# Side-chain changes in an antibody against an HSP90-like ATPase domain protein

The target is a histidine kinase/HSP90-like ATPase domain-containing protein from Alphaproteobacteria.

Target sequence, possibly a single domain: MQYSSELIHTMRQALETVMASVPAHQSVFGLKAAVAECILNAAAHGQTSYDGLVSSASDQIQAIVAMLT

Starting antibody Fv, numbered sequentially along each chain: VH: QVQLVQSGAEVKKPGASVKVSCKGSGYTFTDANIHWVRQAPGQRLEWIGEIEPEEGETKYNQKFKGRVTLTVDISASTAYMELSSLRSEDTAVYYCARVKFSLPTDTLDVIWGQGTLVTVSS VL: DVVMTQSPLSLPVTPGEPASISCRSSQSYVYGDGKGLLNWYLQKPGQSPQLLIYGASNRASGVPDRFSGSGSGTDFTLKISRVEAEDVGVYYCMQDDANSWTFGQGTKVEIK

The predicted pose of the binder on its target:
Amino acid sequence: MQYSSELIHTMRQALETVMASVPAHQSVFGLKAAVAECILNAAAHGQTSYDGLVSSASDQIQAIVAMLT
Amino acid sequence: QVQLVQSGAEVKKPGASVKVSCKGSGYTFTDANIHWVRQAPGQRLEWIGEIEPEEGETKYNQKFKGRVTLTVDISASTAYMELSSLRSEDTAVYYCARVKFSLPTDTLDVIWGQGTLVTVSS
Amino acid sequence: DVVMTQSPLSLPVTPGEPASISCRSSQSYVYGDGKGLLNWYLQKPGQSPQLLIYGASNRASGVPDRFSGSGSGTDFTLKISRVEAEDVGVYYCMQDDANSWTFGQGTKVEIK
């Protein structure tokens, strides 16, 4: 395990929050995995706060949806 | 296949200590945390604590703090829970659980040991 | 000091009928610091617990789709769309807040 239990829990919560914010019509196949990759990337670059992880992934949602559709 | 195999049942007197082992197989032992949970007869599940096996970081339910010690032996792929100053209300089945969360798949994998009955009686 | 309260505590069911179990936590986190995830476990008679649902609504691997979870904040629900005989056991909700696990009292589901 590369991350602390606390950071893992923070990433899980951030993923849940970001996915809950996605309207049903944008919830395309592969979106959750792509959002999770954004969260992992932010954490790998030193972002350990819940708010920062949510923001990093939320900023990418429209680009990800456009890419997947 | 991921497996946790626990040590056998124990009968103890009040005031004694017990050490329950939990051997993991089928995975790299340091890749997941080990939690300990107990269940007294007819009662709900009760969390005891967790240990991160690579660094040895522990967290304890404050109810047990001072009486419980969680340890690991990485070379043996085995976690241990030691409970001291036993009382009759410590009679329970004790479980270990391997908890692994994976990204980007967003999967939570929880594998439980078979349980170890500890009976505390005079 | 989170308290998890389940309802009902006993749930006799007829096979093929739906079942619903409620779970309420005494605390919800008021701002986003990444605490508190809600999971559901089943403990079948004589067995170790097994994970059914994590993060309120995600089915664990191998769990049939007749199981579904919902809810947010402090109120959560587990539903079984069509109960089967193999579904008997005690169902626990559990809050995972990174510092501790807190289980509900359990709901015993049995065939009537």

Every structure and effect described here is computed by a predictive model, not measured.

Mutant 1. Heavy E52Q + light G36N + light A98G is a predicted gain for binding. Heavy Q52 hydrogen bonds to the backbone of target Q2, where the glutamate had no stable contact. Light G36 only grazed target H9 and Q13, whereas the asparagine hydrogen bonds with target R12 and lies against R12 and E16. Light G98 gives up the alanine's packing and backbone hydrogen bond to target H9. The pose shifts, bringing light Y31 onto target Q13 but placing light D33 near the like-charged target E16. It also breaks the light D96 salt bridge to target R12 and the light N58 bond to target K32. The new amide contacts may outweigh these costs, and all three changes enter the running best.

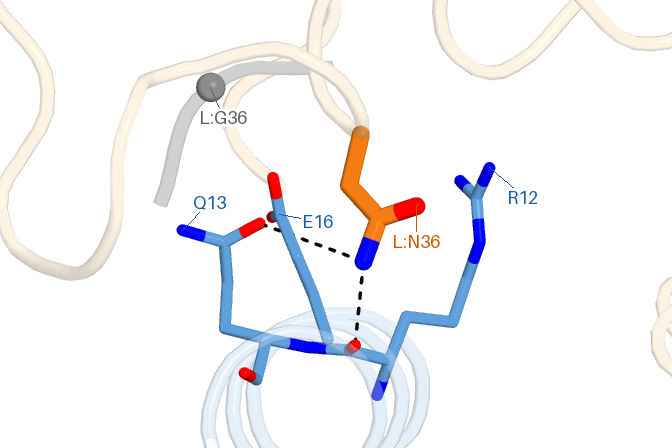
Light G36N with target R12, Q13 and E16, the old binder laid onto the new pose (old side chain gray, new orange, target blue). In every panel, a dashed line is a polar contact in that particular model; the text counts only contacts that most of the models share.

Mutant 2. The model estimates that heavy E54I + heavy L103G greatly diminishes binding. Heavy E54 only brushes target M1, while heavy L103 rests against target L40. Glycine removes that nonpolar contact and loosens CDR-H3, making it the likelier cause. The mutant has no reliable pose, so this remains an inference.

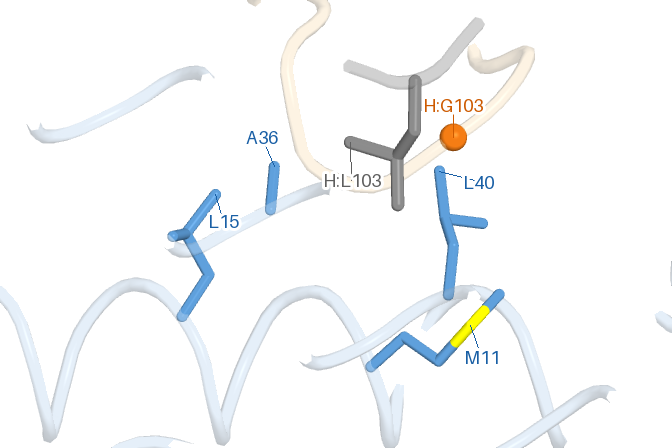
Heavy L103G with target M11, L15, A36 and L40.

Mutant 3. For heavy F101E + light D96S, the computed verdict is strongly destabilizing for binding. In the running best, heavy F101 lies against target I8 and R12, and light D96 makes slight contact with target H9. Glutamate could in principle pair with arginine, but it is a poor substitute for a ring beside isoleucine. No dependable complex emerges to confirm this reading.

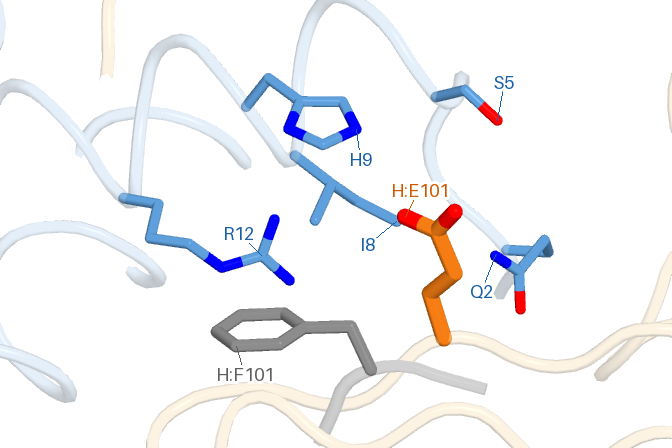
Heavy F101E with target Q2, S5, I8, H9 and R12.

Mutant 4. In the heavy D31H + light D96S mutant, predicted recognition of the target is far poorer. Heavy D31 hydrogen bonds to the backbone of target M1 and, through its own backbone, to target Q2. A bulkier histidine may disturb this arrangement, though the new pose is uncertain. Light D96S, shared with mutant 3, is also a suspect.

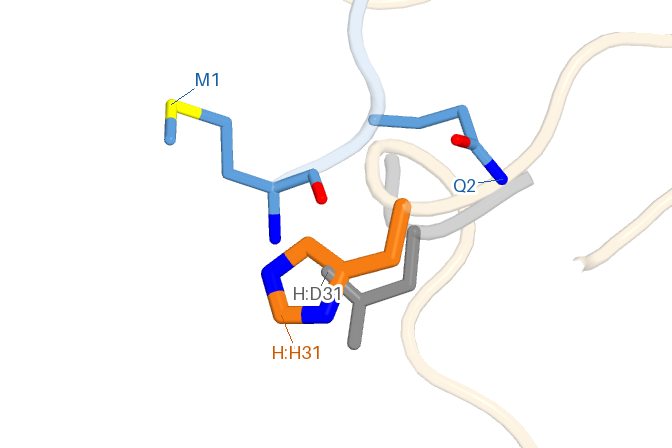
Heavy D31H with target M1 and Q2, the mutant laid onto the earlier pose.

Mutant 5. If the binder takes on light Y31D + light N36F, its engagement is expected to be severely impaired. Light Y31 covers target Q13 and Y50, and aspartate replaces that broad surface with a small charged group. Phenylalanine cannot make the side-chain hydrogen bond from light N36 to the backbone of target R12. Either loss could explain why the model finds no convincing pose.

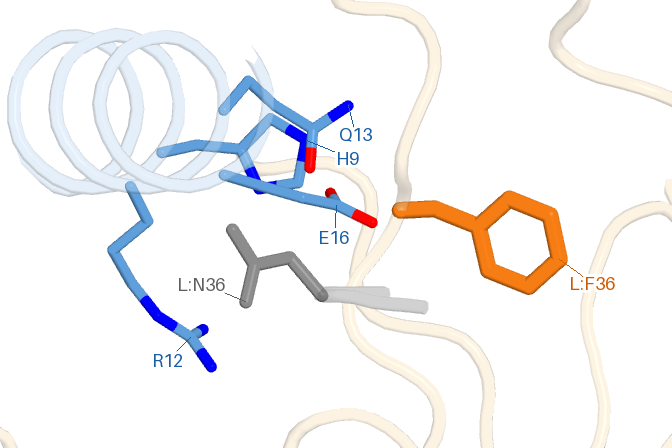
Light N36F with target H9, R12, Q13 and E16, the mutant laid onto the earlier pose.

Mutant 6. The predicted affinity of heavy L103I + light D97P + light G98S is badly compromised. Isoleucine is as nonpolar as leucine but branches nearer the backbone, which may spoil the fit against target L40. Light D97 and G98 only skim the target around H9, yet adding proline and removing glycine both restrict the shapes open to CDR-L3. Without a trustworthy structure, both explanations stay open.

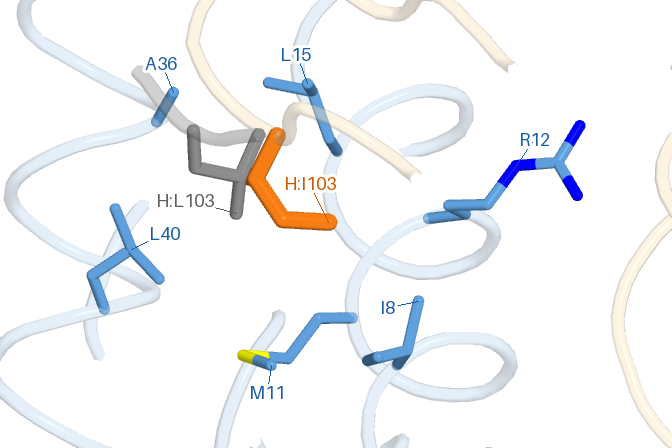
Heavy L103I with target I8, M11, R12, L15, A36 and L40.

Mutant 7. Light D33N + light K35R + light D96F comes out as a large predicted loss for binding. The first change should ease repulsion from target E16, and the second keeps a positive charge against that residue. Suspicion therefore falls on the large ring replacing light D96 beside target H9, although the mutant cannot be placed reliably.

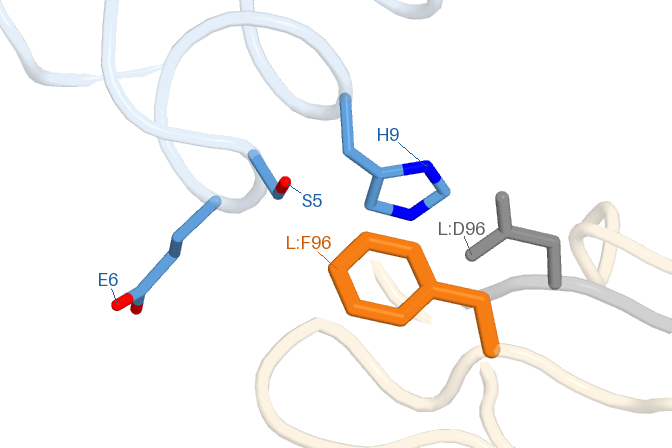
Light D96F with target S5, E6 and H9.

Mutant 8. By the model's estimate, light D96K + light G98I sharply reduces binding. Light D96 sits at the edge of target H9, and light G98 just reaches target S5, E6 and H9. Such faint contacts explain little, and the new pose is unresolved. The loop may tolerate the reversed charge or the added bulk poorly so close to the target helix.

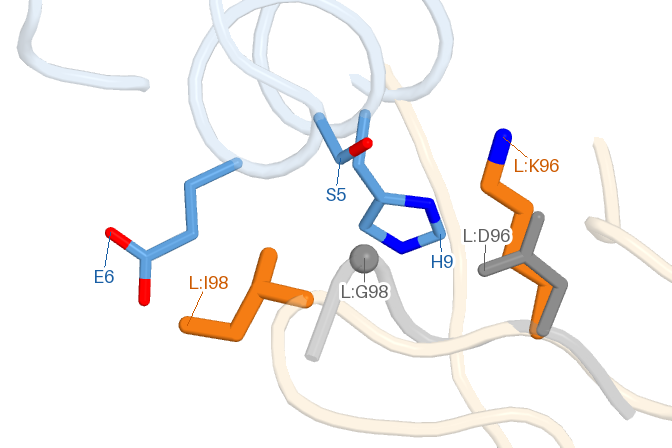
Light G98I and D96K with target S5, E6 and H9, the mutant laid onto the earlier pose.

Mutant 9. The modelled verdict on heavy K59G + heavy L103V + heavy D106E is a strongly destabilized complex. Glycine removes the heavy K59 salt bridge to target E6, and valine shortens the side chain that reaches target L40. Glutamate keeps the charge of heavy D106, but its length may upset the salt bridge to target K32 and the packing on target L15. With no settled pose, the blame cannot be divided.

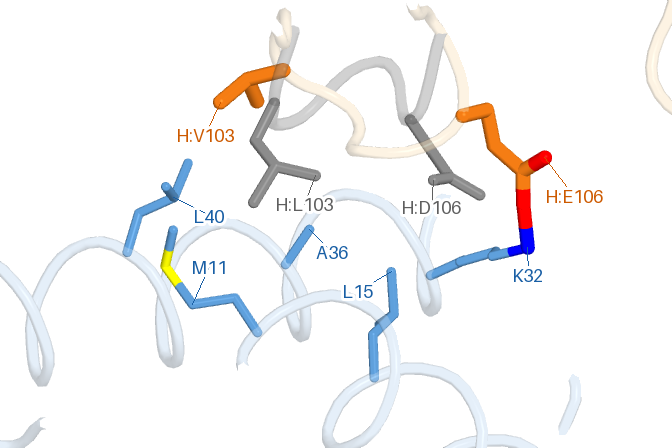
Heavy D106E and L103V with target M11, L15, K32, A36 and L40.

Mutant 10. With heavy K100N + light D96Y, computed recognition is much poorer. The original residues make only glancing contact, with target H9 for light D96 and target Q2 for heavy K100, and the mutant docks without confidence. Serine, phenylalanine, lysine and tyrosine at light 96 have now all accompanied large losses. This suggests that the aspartate matters, although it was not changed alone.

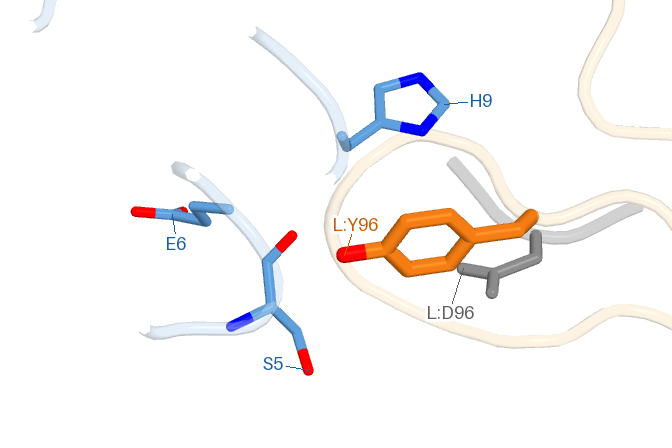
Light D96Y with target S5, E6 and H9, the mutant laid onto the earlier pose.

Mutant 11. If the binder takes on heavy F101Y + light L37Y + light N99S, its engagement is predicted to be enhanced. Heavy Y101 keeps the ring contact with target I8 and R12, and light Y37 meets target H9 as the leucine did. Light S99 hydrogen bonds to target E6, which the asparagine scarcely reached. That bond or the broader side chain at light 37 may help. This mutant replaces mutant 1 as the running best.

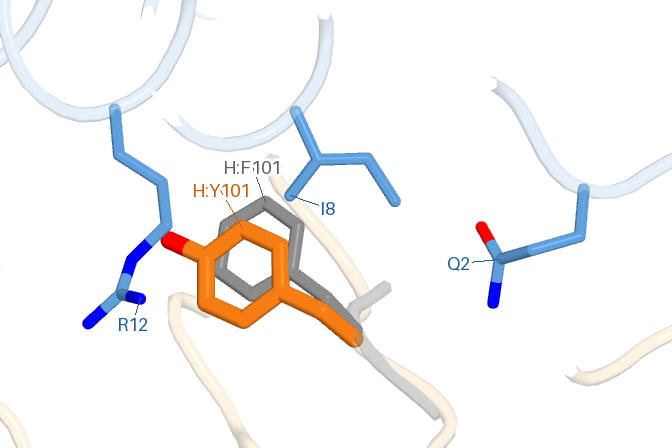
Heavy F101Y with target Q2, I8 and R12.

Mutant 12. Expected affinity for heavy T30Q + heavy E50N + heavy K59R is severely compromised. Heavy T30 is marginal to the interface, but heavy E50 hydrogen bonds to target S5 and heavy K59 leans on target E6. The shorter, neutral asparagine may fail to reach the serine, and arginine may fit less well despite its conserved charge. The geometry is too uncertain to tell.

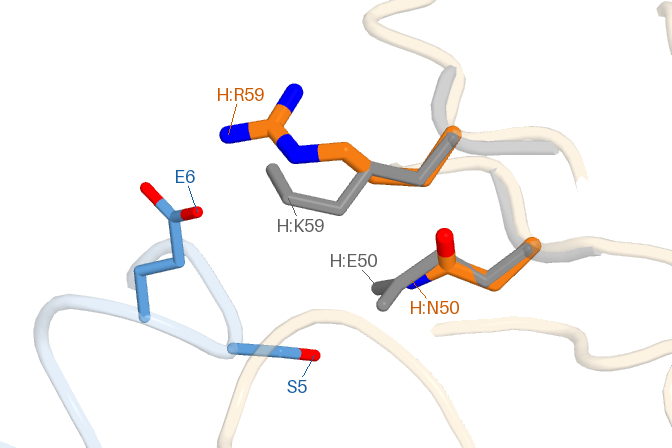
Heavy K59R and E50N with target S5 and E6, the mutant laid onto the earlier pose.

Mutant 13. Light Y37A + light G98A amounts to a major loss for predicted binding. Alanine at light 37 removes the ring lying against target H9. Light G98 now forms a backbone-to-backbone hydrogen bond with target E6, an approach that even a methyl group might hinder. No firm pose results, and since the starting design accommodates light A98, any such penalty would depend on context.

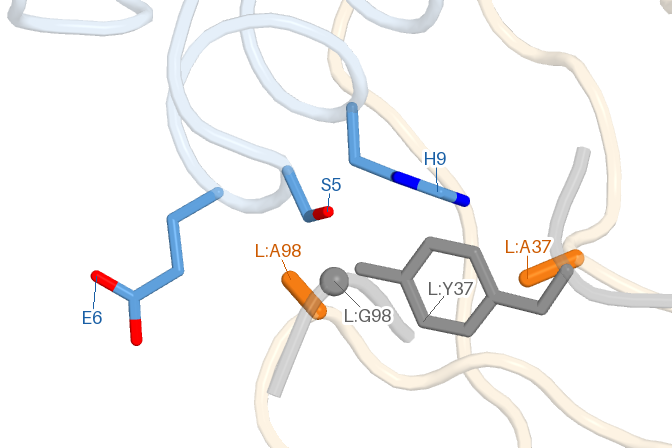
Light G98A and Y37A with target S5, E6 and H9, the mutant laid onto the earlier pose.

Mutant 14. The model estimates that heavy D31N + light S99N boosts binding. Heavy 31 loses its backbone hydrogen bond to target Q2, and light 99 trades its bond to target E6 for packing. Heavy K59 also loses contact with target E6, and light N36 loses a bond to target Q13. These contacts do not explain the gain, though the serine's bond appears dispensable. Both changes join the running best.

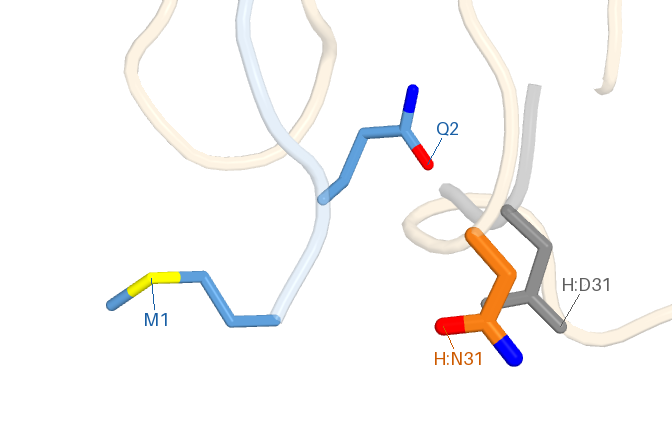
Heavy D31N with target M1 and Q2.

Mutant 15. For light D97E + light G98S, the predicted verdict is heavily destabilizing for binding. Light D97 hardly meets target H9, and glutamate preserves its charge. Serine adds a side chain where the light G98 backbone bonds to that of target E6. No credible pose is available, but crowding there would agree with mutants 6, 8 and 13.

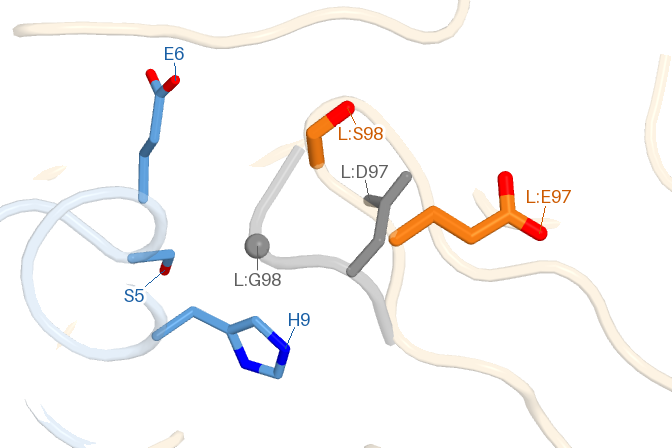
Light G98S and D97E with target S5, E6 and H9, the mutant laid onto the earlier pose.

Mutant 16. In the heavy Y101F + heavy S102D mutant, modelled recognition is better. Either ring at heavy 101 sits against target I8 and R12, so the hydroxyl seems unnecessary. Neither residue at heavy 102 holds a lasting target contact, leaving the improvement unexplained. The pair is carried into the running best.

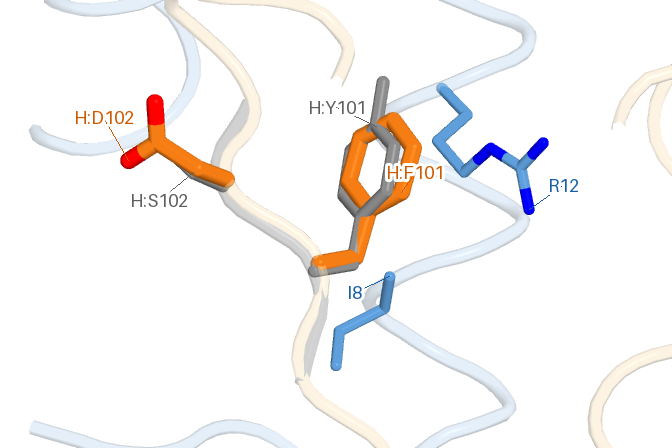
Heavy Y101F and S102D with target I8 and R12.

Mutant 17. Should the binder take on heavy K100T + light N36W + light Y37Q, its predicted engagement is greatly impaired. Threonine loses the hydrogen bond that heavy K100 now makes to target Q2. Light W36 contacts target H9 and bonds to target Q13, but forfeits the asparagine's bonds to target R12 and E16. Light Q37 has no stable contact, and light N99 leaves target E6. The tryptophan's new contacts apparently cannot repay these losses.

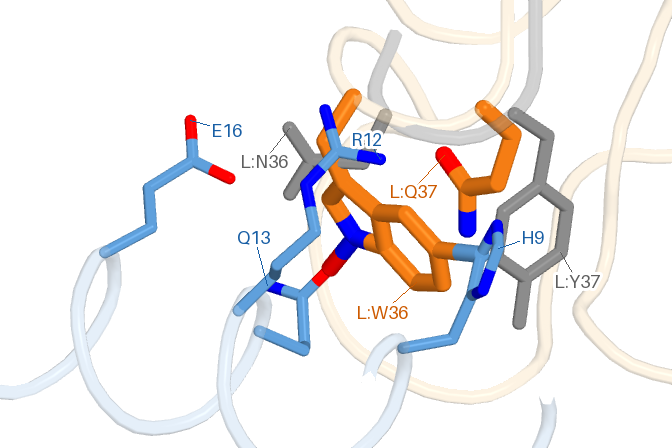
Light N36W and Y37Q with target H9, R12, Q13 and E16.

The best design overall is mutant 16, which has a confidently modelled interface and is predicted to bind far better than the start. Its net changes are heavy D31N + E52Q + S102D and light G36N + L37Y + A98G.

Final sequence: VH: QVQLVQSGAEVKKPGASVKVSCKGSGYTFTNANIHWVRQAPGQRLEWIGEIQPEEGETKYNQKFKGRVTLTVDISASTAYMELSSLRSEDTAVYYCARVKFDLPTDTLDVIWGQGTLVTVSS VL: DVVMTQSPLSLPVTPGEPASISCRSSQSYVYGDGKNYLNWYLQKPGQSPQLLIYGASNRASGVPDRFSGSGSGTDFTLKISRVEAEDVGVYYCMQDDGNSWTFGQGTKVEIK

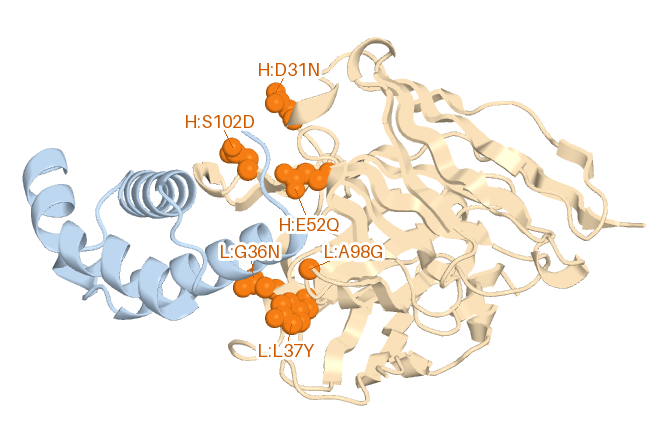
The whole final complex, with the target pale blue, the binder pale orange and side chains that differ from the start as orange spheres.

Against this target, the predictions favor a nonpolar patch on CDR-H3. It comprises an aromatic ring at heavy 101 against target I8 and R12, leucine at heavy 103 among target M11, L15, A36, I39 and L40, and heavy P104 against target A33, A36 and L40. Complementary charges flank it, pairing heavy D106 with target K32 and heavy K59 with target E6. Polar side chains at heavy N33, E50, Q52 and K100 hydrogen bond to the target's N-terminal stretch from Q2 to S5.

On the light chain, the predictions favor asparagine at 36 for target R12 and E16, tyrosine at 31 for target Y50, aspartate at 96 beside target H9, and glycine at 98 against the backbone of target E6. With the caution that every change was made alongside others, they disfavor shrinking or reshaping heavy L103, charging heavy 101, placing large rings at light 36, and replacing light D96 or G98.